# Mutations in a minibinder against a bacterial PTS EIIB domain

The binder covered a patch of helices and loops on a bacterial PTS EIIB type-3 domain-containing protein, where methionines and aromatic rings lay among polar and basic side chains. The 90-residue starting design met this surface mainly through its third and fourth helices. All structures and binding outcomes were computed, and none were measured.

Target sequence: MKTILLVCSAGMSTSLLVTKMEAAAKELGEETKIFALPFSDAPRVLEEVDCILLGPQVRFQKTAIEKLAASRKAGPIPVDVIDMRDYGTMNGKAVLAKALKMLG

Starting binder: GPLSEEEFEERLKKLKDQMDAIAEEAKKTGDAKELAEGQAKIIKEAKDNEELAIDLWTHMKDQFLEVFGPEYIDEFLEFAEELWDEVFDQ

The predicted pose of the binder on its target:
Amino acid sequence: MKTILLVCSAGMSTSLLVTKMEAAAKELGEETKIFALPFSDAPRVLEEVDCILLGPQVRFQKTAIEKLAASRKAGPIPVDVIDMRDYGTMNGKAVLAKALKMLG
Amino acid sequence: GPLSEEEFEERLKKLKDQMDAIAEEAKKTGDAKELAEGQAKIIKEAKDNEELAIDLWTHMKDQFLEVFGPEYIDEFLEFAEELWDEVFDQ
């Protein structure tokens, strides 16, 4: 099972983006757990997630998140920023594909 | 150039207030296209600052869902690609 954390603002559009990513994962037969948290809550779940995608509004916090991810007991995990267009148009398939590529 | 945090927040609030007025009118008329097109014009005023513009775009998405409900998201997305290009691409 692949656990994907989105770090971005809370809101209905964020919840729908997660739903669209879940639908894309089901279509591909990928077993996933996908959820969103604000930046301040991300440290609490670092040992439980496989990768982190940042919303474009928090992209300047990438270095801080990468440092936290590098200090994980279970080892580092990949961190990257969601493409602005994919985020803005809620392209869940493209955002999921980015996460799966990060996971290798 | 880049905005200070104070300038960013002040400009963000001013533009959000303008967008909110459009959302209140769209709530009365039920016109989803007018909401999206009206707010996109305001977001286009911020295209010189991508961080500001994406924050306003996100505000528009959330207001669309609040005013019309999540069942209208596919209608929003039907014209969102063209609106995205108008605001962010040239």

Binder helix 3 ran past target P56, Y87, G88 and S13, while helix 4 lay against target M84, R85, T89 and M90. Each variant was built on the current lead, the best design up to that point, and compared with it. Residues below belong to the binder unless marked as the target's.

(1) I73M+F88V was modeled and appeared to impair binding severely. I73 had rested against target L16 and M90, and F88 against target M84. The variant could not be placed reliably on the target, so its contacts offered no explanation, and neither mutation could be singled out.

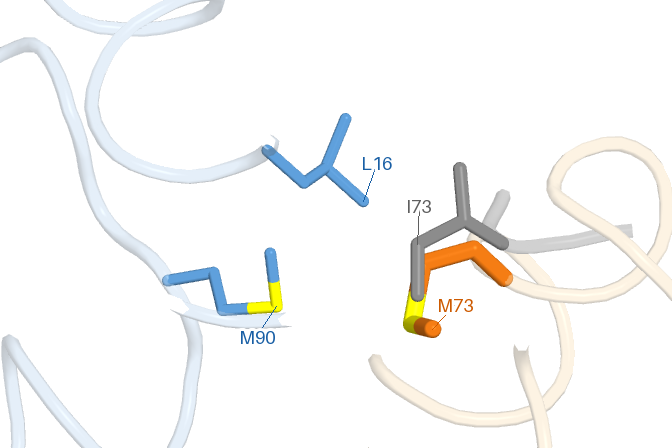
I73M is shown with target L16 and M90, with the old side chain gray, the new one orange and target residues blue. Each close-up shows one of several predicted models, with close polar atoms joined by dashes; the text follows the consensus of the predictions, so the two can differ.

(2) E81L+D89Y was predicted to perform worse than the current lead. Both acids had formed salt bridges with target R85. L81 still lay against target R85 and T89, while Y89 only grazed target M84. Removing two charge partners of the arginine probably outweighed new salt bridges from E50 to target R59 and from D74 to target K20.

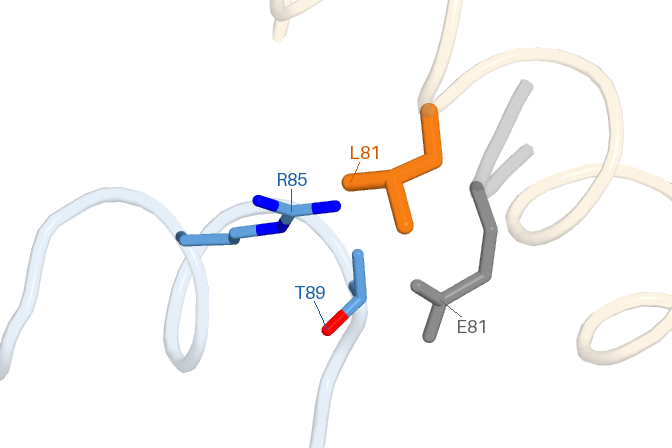
E81L is shown with target R85 and T89.

(3) T58I+K61I was expected to strengthen the complex greatly and became the current lead. T58 had only brushed the target, whereas I58 packed against target Y87. I61 kept the lysine's contact with target S13 but lost those with target M90 and the Y87 backbone. Elsewhere, E5 and F8 reached target F60, and D74 paired with target K20. Nonpolar side chains may be less costly to bury here than a hydroxyl and a charge, although the two mutations were not tested separately.

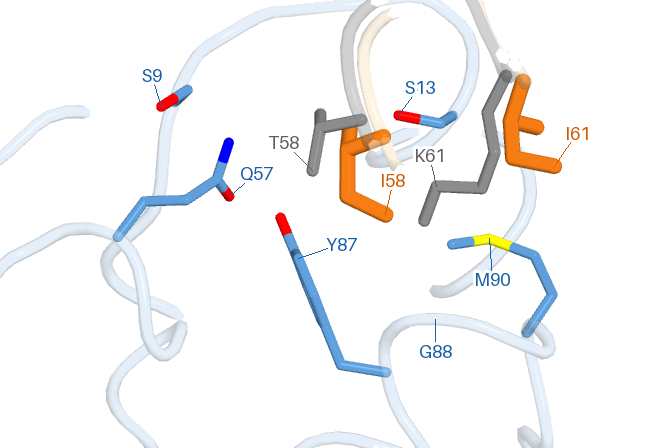
T58I+K61I is shown with target S9, S13, Q57, Y87, G88 and M90.

(4) The modeled complex suggested that D55E+W84F left binding about the same, and the lead was retained. E55 touched target Q57 as the aspartate had, and F84 matched the tryptophan's contacts with target M84, R85 and G88. A smaller aromatic ring apparently sufficed in this setting.

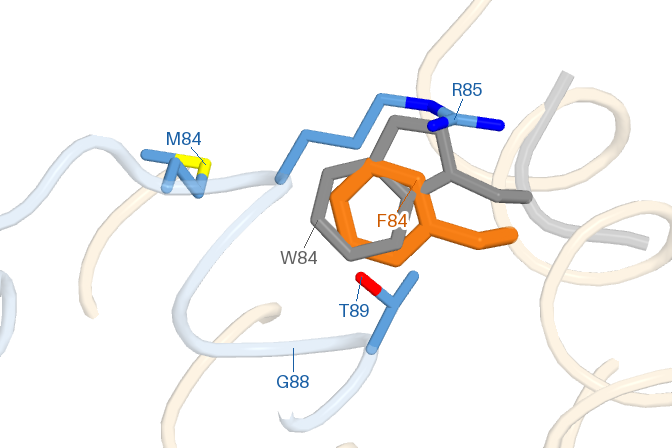
W84F is shown with target M84, R85, G88 and T89.

(5) The predicted effect of D55E alone was essentially null, and it was not adopted. The extra methylene preserved both the charge and the contact with target Q57, consistent with a neutral exchange.

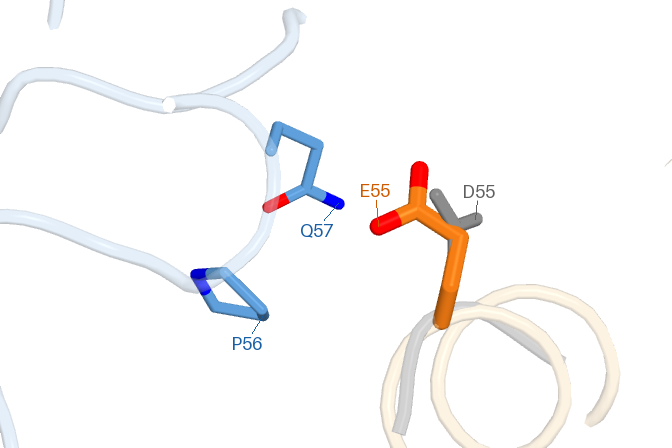
D55E is shown with target P56 and Q57.

(6) When modeled, L65Y+E81Q appeared to impair binding. Y65 stayed against target M12, as the leucine had, while Q81 replaced the salt bridge to target R85 with a backbone hydrogen bond. E5 and F8 left target F60, and I61 left target S13. The lost charge pair may have contributed, but so may the bulkier tyrosine.

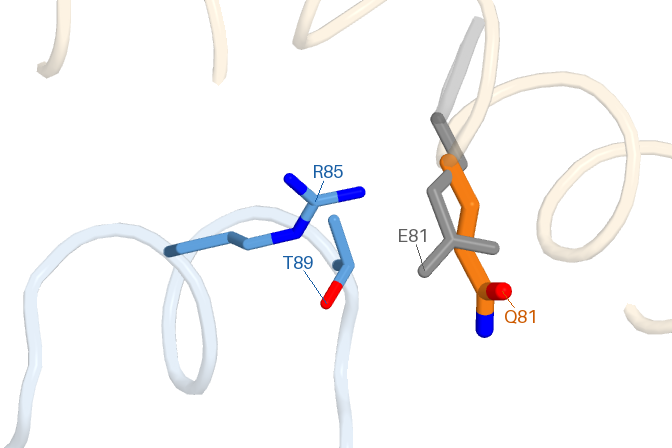
E81Q is shown with target R85 and T89.

(7) The W84Q variant performed far worse than the current lead in the predictions. Tryptophan had spanned target M84, R85 and G88, whereas glutamine reached only the arginine, and E50 also lost target M84. This single mutation suggested that a flexible polar side chain could not replace a broad ring here.

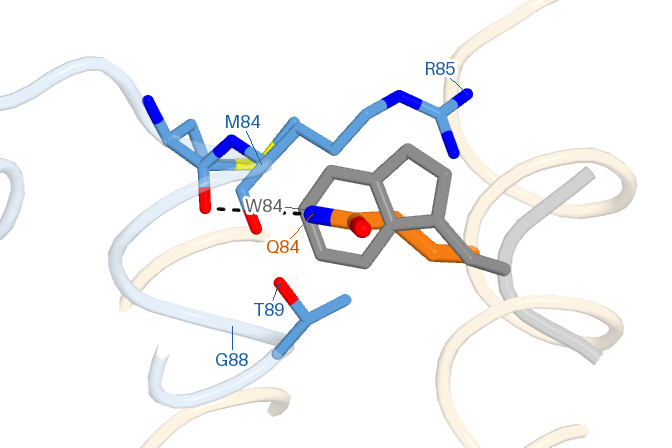
W84Q is shown with target M84, R85, G88 and T89.

(8) I54F was expected to strengthen the complex and was carried forward. Isoleucine had touched target P56 and M84, and phenylalanine added target Q57 and Y87, probably filling the space among them more completely. D55 gained a hydrogen bond to target Q57 and L65 regained target L16, although E5 and F8 lost target F60.

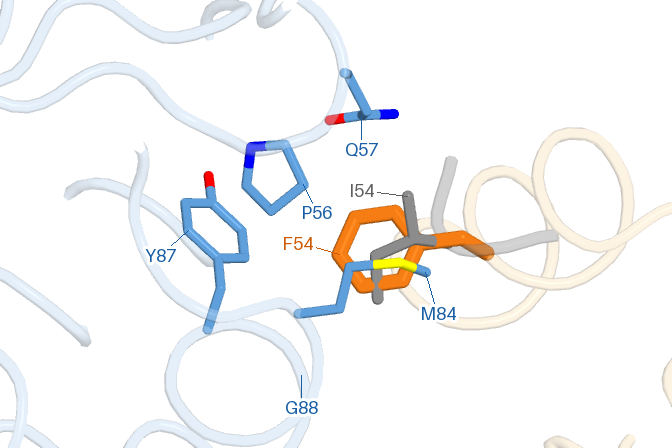
I54F is shown with target P56, Q57, M84, Y87 and G88.

(9) The model suggested that F54L+E81H loosened binding greatly. L54 retained target P56, Q57 and M84 but lost target Y87. H81 lay against target T89, as E81 did in this lead. Loss of the contact between aromatic rings was a plausible cause, though histidine near the basic target R85 could also have mattered.

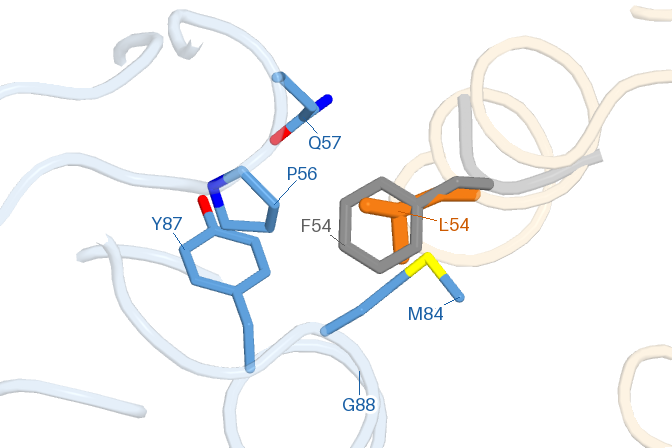
F54L is shown with target P56, Q57, M84, Y87 and G88.

(10) The computed effect of L77Y+W84M on binding was unfavorable. Y77 kept the leucine's contact with target M90, reached target T89 and hydrogen-bonded to the backbone of target G88. The new methionine, however, only skimmed target T89, giving up the tryptophan's coverage of target M84, R85 and G88. That loss, with the broken polar links to target Q57 and K20, may have exceeded any gain from the tyrosine.

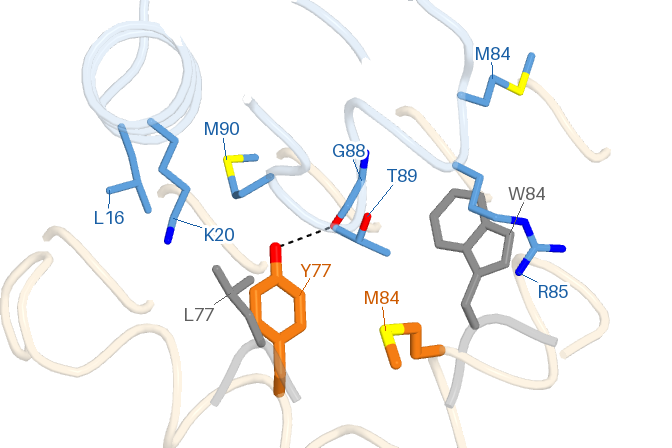
L77Y+W84M is shown with target L16, K20, M84, R85, G88, T89 and M90.

(11) D55E+A80L was modeled and appeared to enhance binding, making it the current lead. E55 kept the hydrogen bond to target Q57 and added packing against it. L80 lightly touched target G88 and T89, where alanine had made no consistent contact. E81 gained a salt bridge to target R85 and a hydrogen bond to target T89, while D74 lost target K20. The earlier neutrality of D55E pointed toward A80L, but that test preceded I54F, so the credit remained uncertain.

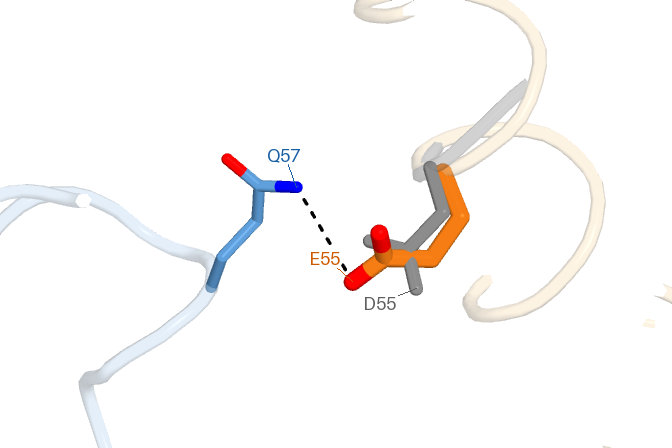
D55E is shown with target Q57.

(12) The I58L variant was predicted to perform worse than the current lead. Leucine kept the contact with target Y87 but not with target Q57, which also lost its hydrogen bond and packing with E55. Because the two side chains are isomers, the position of the branch probably mattered more than hydrophobicity.

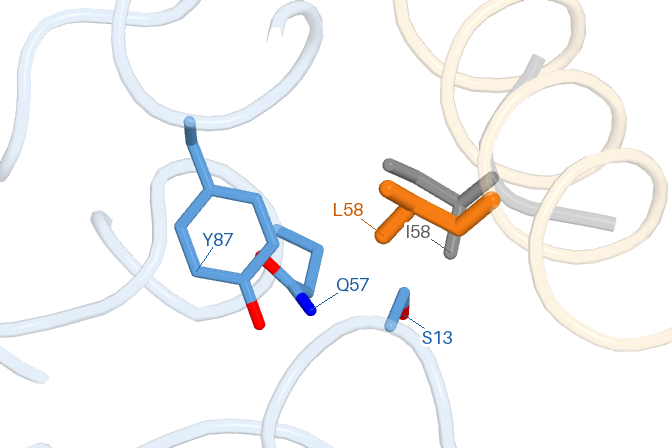
I58L is shown with target S13, Q57 and Y87.

(13) W84F alone was expected to weaken the complex. The smaller ring held target M84, R85 and T89 but lost target G88. The E81 salt bridge to target R85 also disappeared, as did hydrogen bonds from E55 to target Q57 and from D62 to the target M12 backbone. Given the neutral result of variant 4, tolerance for phenylalanine seemed to depend on the surrounding binder residues.

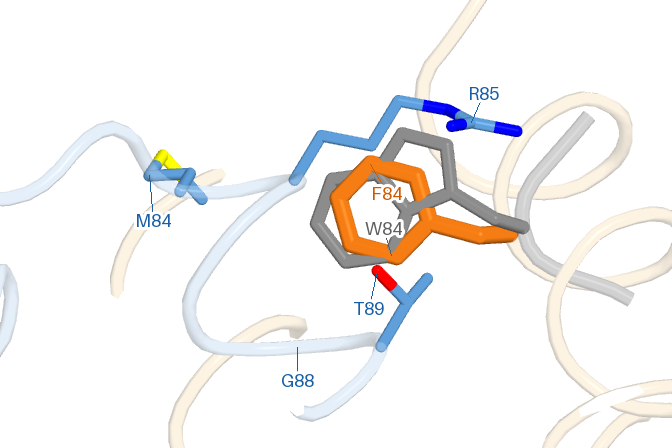
W84F is shown with target M84, R85, G88 and T89.

(14) The modeled complex indicated much looser binding for F54V+F88I. Valine kept only target M84, giving up target P56, Q57 and Y87, and I88 lost the faint contact F88 had made with target M84. Polar links from E55 to target Q57 and from E81 to target R85 also broke. The contacts implicated the smaller residue at 54, although a cost from replacing F88 could not be excluded.

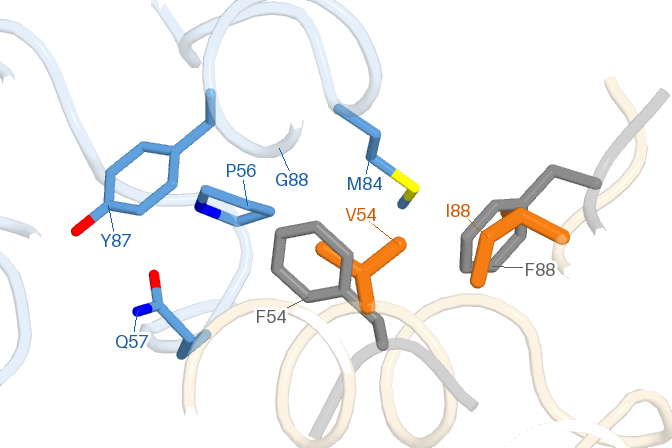
F54V+F88I is shown with target P56, Q57, M84, Y87 and G88.

(15) The predicted effect of W84E was strongly unfavorable. Glutamate formed a salt bridge with target R85 but lost the tryptophan's packing against target M84 and G88. E81 meanwhile lost its own bridge to that arginine and its hydrogen bond to target T89. One charge pair had apparently just replaced another, at the expense of the ring's coverage.

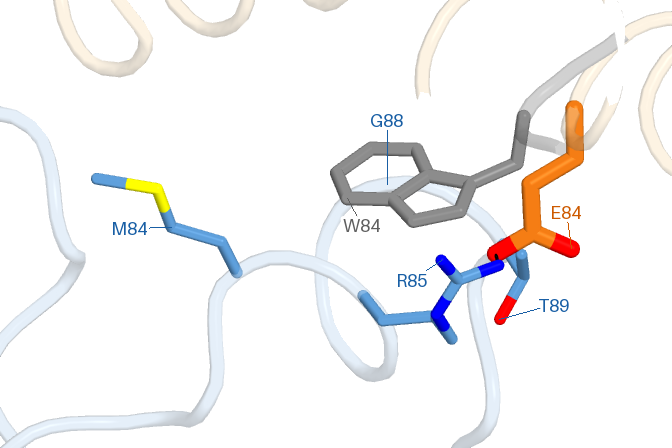
W84E is shown with target M84, R85, G88 and T89.

(16) In the model, F54R+W84D appeared to impair binding severely. R54 kept target M84 but lost target P56, Q57 and Y87, and brought a positive charge close to target R85. D84 offered only a salt bridge to that arginine, while E81 lost its own. Removal of both rings and charge repulsion were both likely contributors.

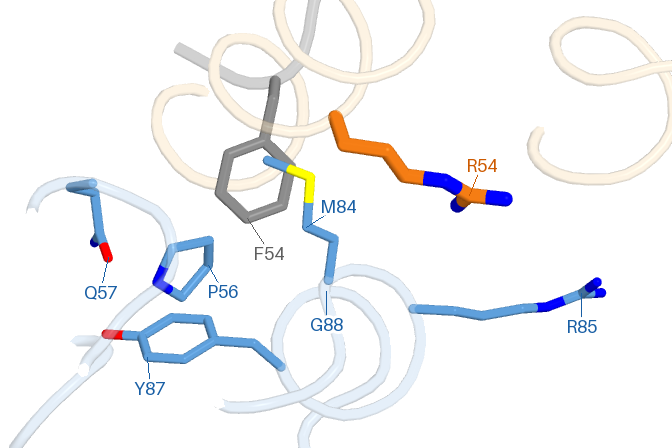
F54R is shown with target P56, Q57, M84, R85, Y87 and G88.

(17) E81V+W84Y was predicted to perform on par with the current lead and was not adopted. V81 still touched target T89 but lost the glutamate's salt bridge and hydrogen bond. Y84 covered target M84, R85 and T89 and hydrogen-bonded to the arginine's backbone, while F54 took up target G88. These gains may have offset the losses, and the charge at 81 appeared dispensable in this combination.

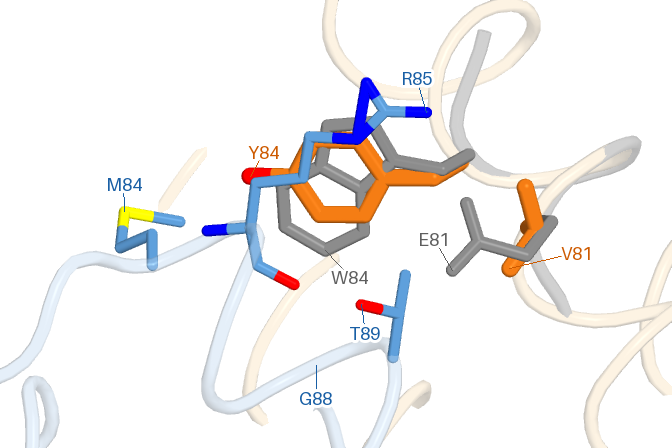
E81V+W84Y is shown with target M84, R85, G88 and T89.

The best design overall was variant 11, which carried I54F+D55E+T58I+K61I+A80L. It was predicted to bind far better than the starting design, and its interface was modeled with confidence.

Final binder: GPLSEEEFEERLKKLKDQMDAIAEEAKKTGDAKELAEGQAKIIKEAKDNEELAFELWIHMIDQFLEVFGPEYIDEFLEFLEELWDEVFDQ

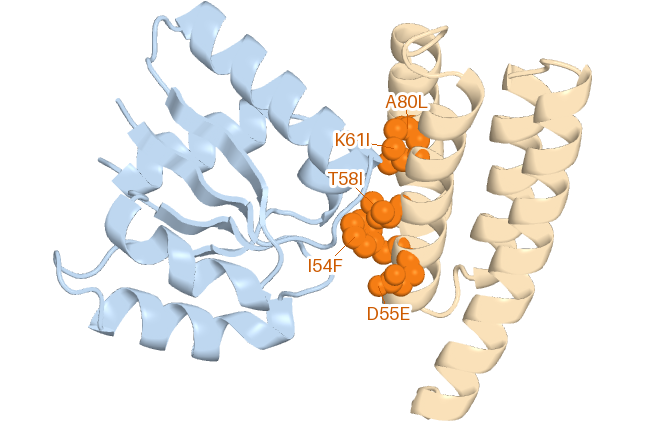
The final complex is shown with the target pale blue, the binder pale orange and side chains that differ from the start as orange spheres.

Against this target, the predictions favored two aromatic anchors: phenylalanine at binder position 54, against target P56, Q57, M84 and Y87, and tryptophan at 84, across target M84, R85, G88 and T89. Phenylalanine or tyrosine at 84 was tolerated only in some combinations. The predictions also favored isoleucines at 58 and 61, facing target Y87 and S13, and glutamate at 55, bonded to target Q57, together with leucine at 80. Acids at 81 and 85 paired with target R85, and W57 and D62 hydrogen-bonded to the target backbone, though of these four only position 81 was varied. The modeled outcomes argued against smaller or charged residues at 54, nonaromatic residues at 84, leucine at 58, and trading aromatic packing for a salt bridge to target R85.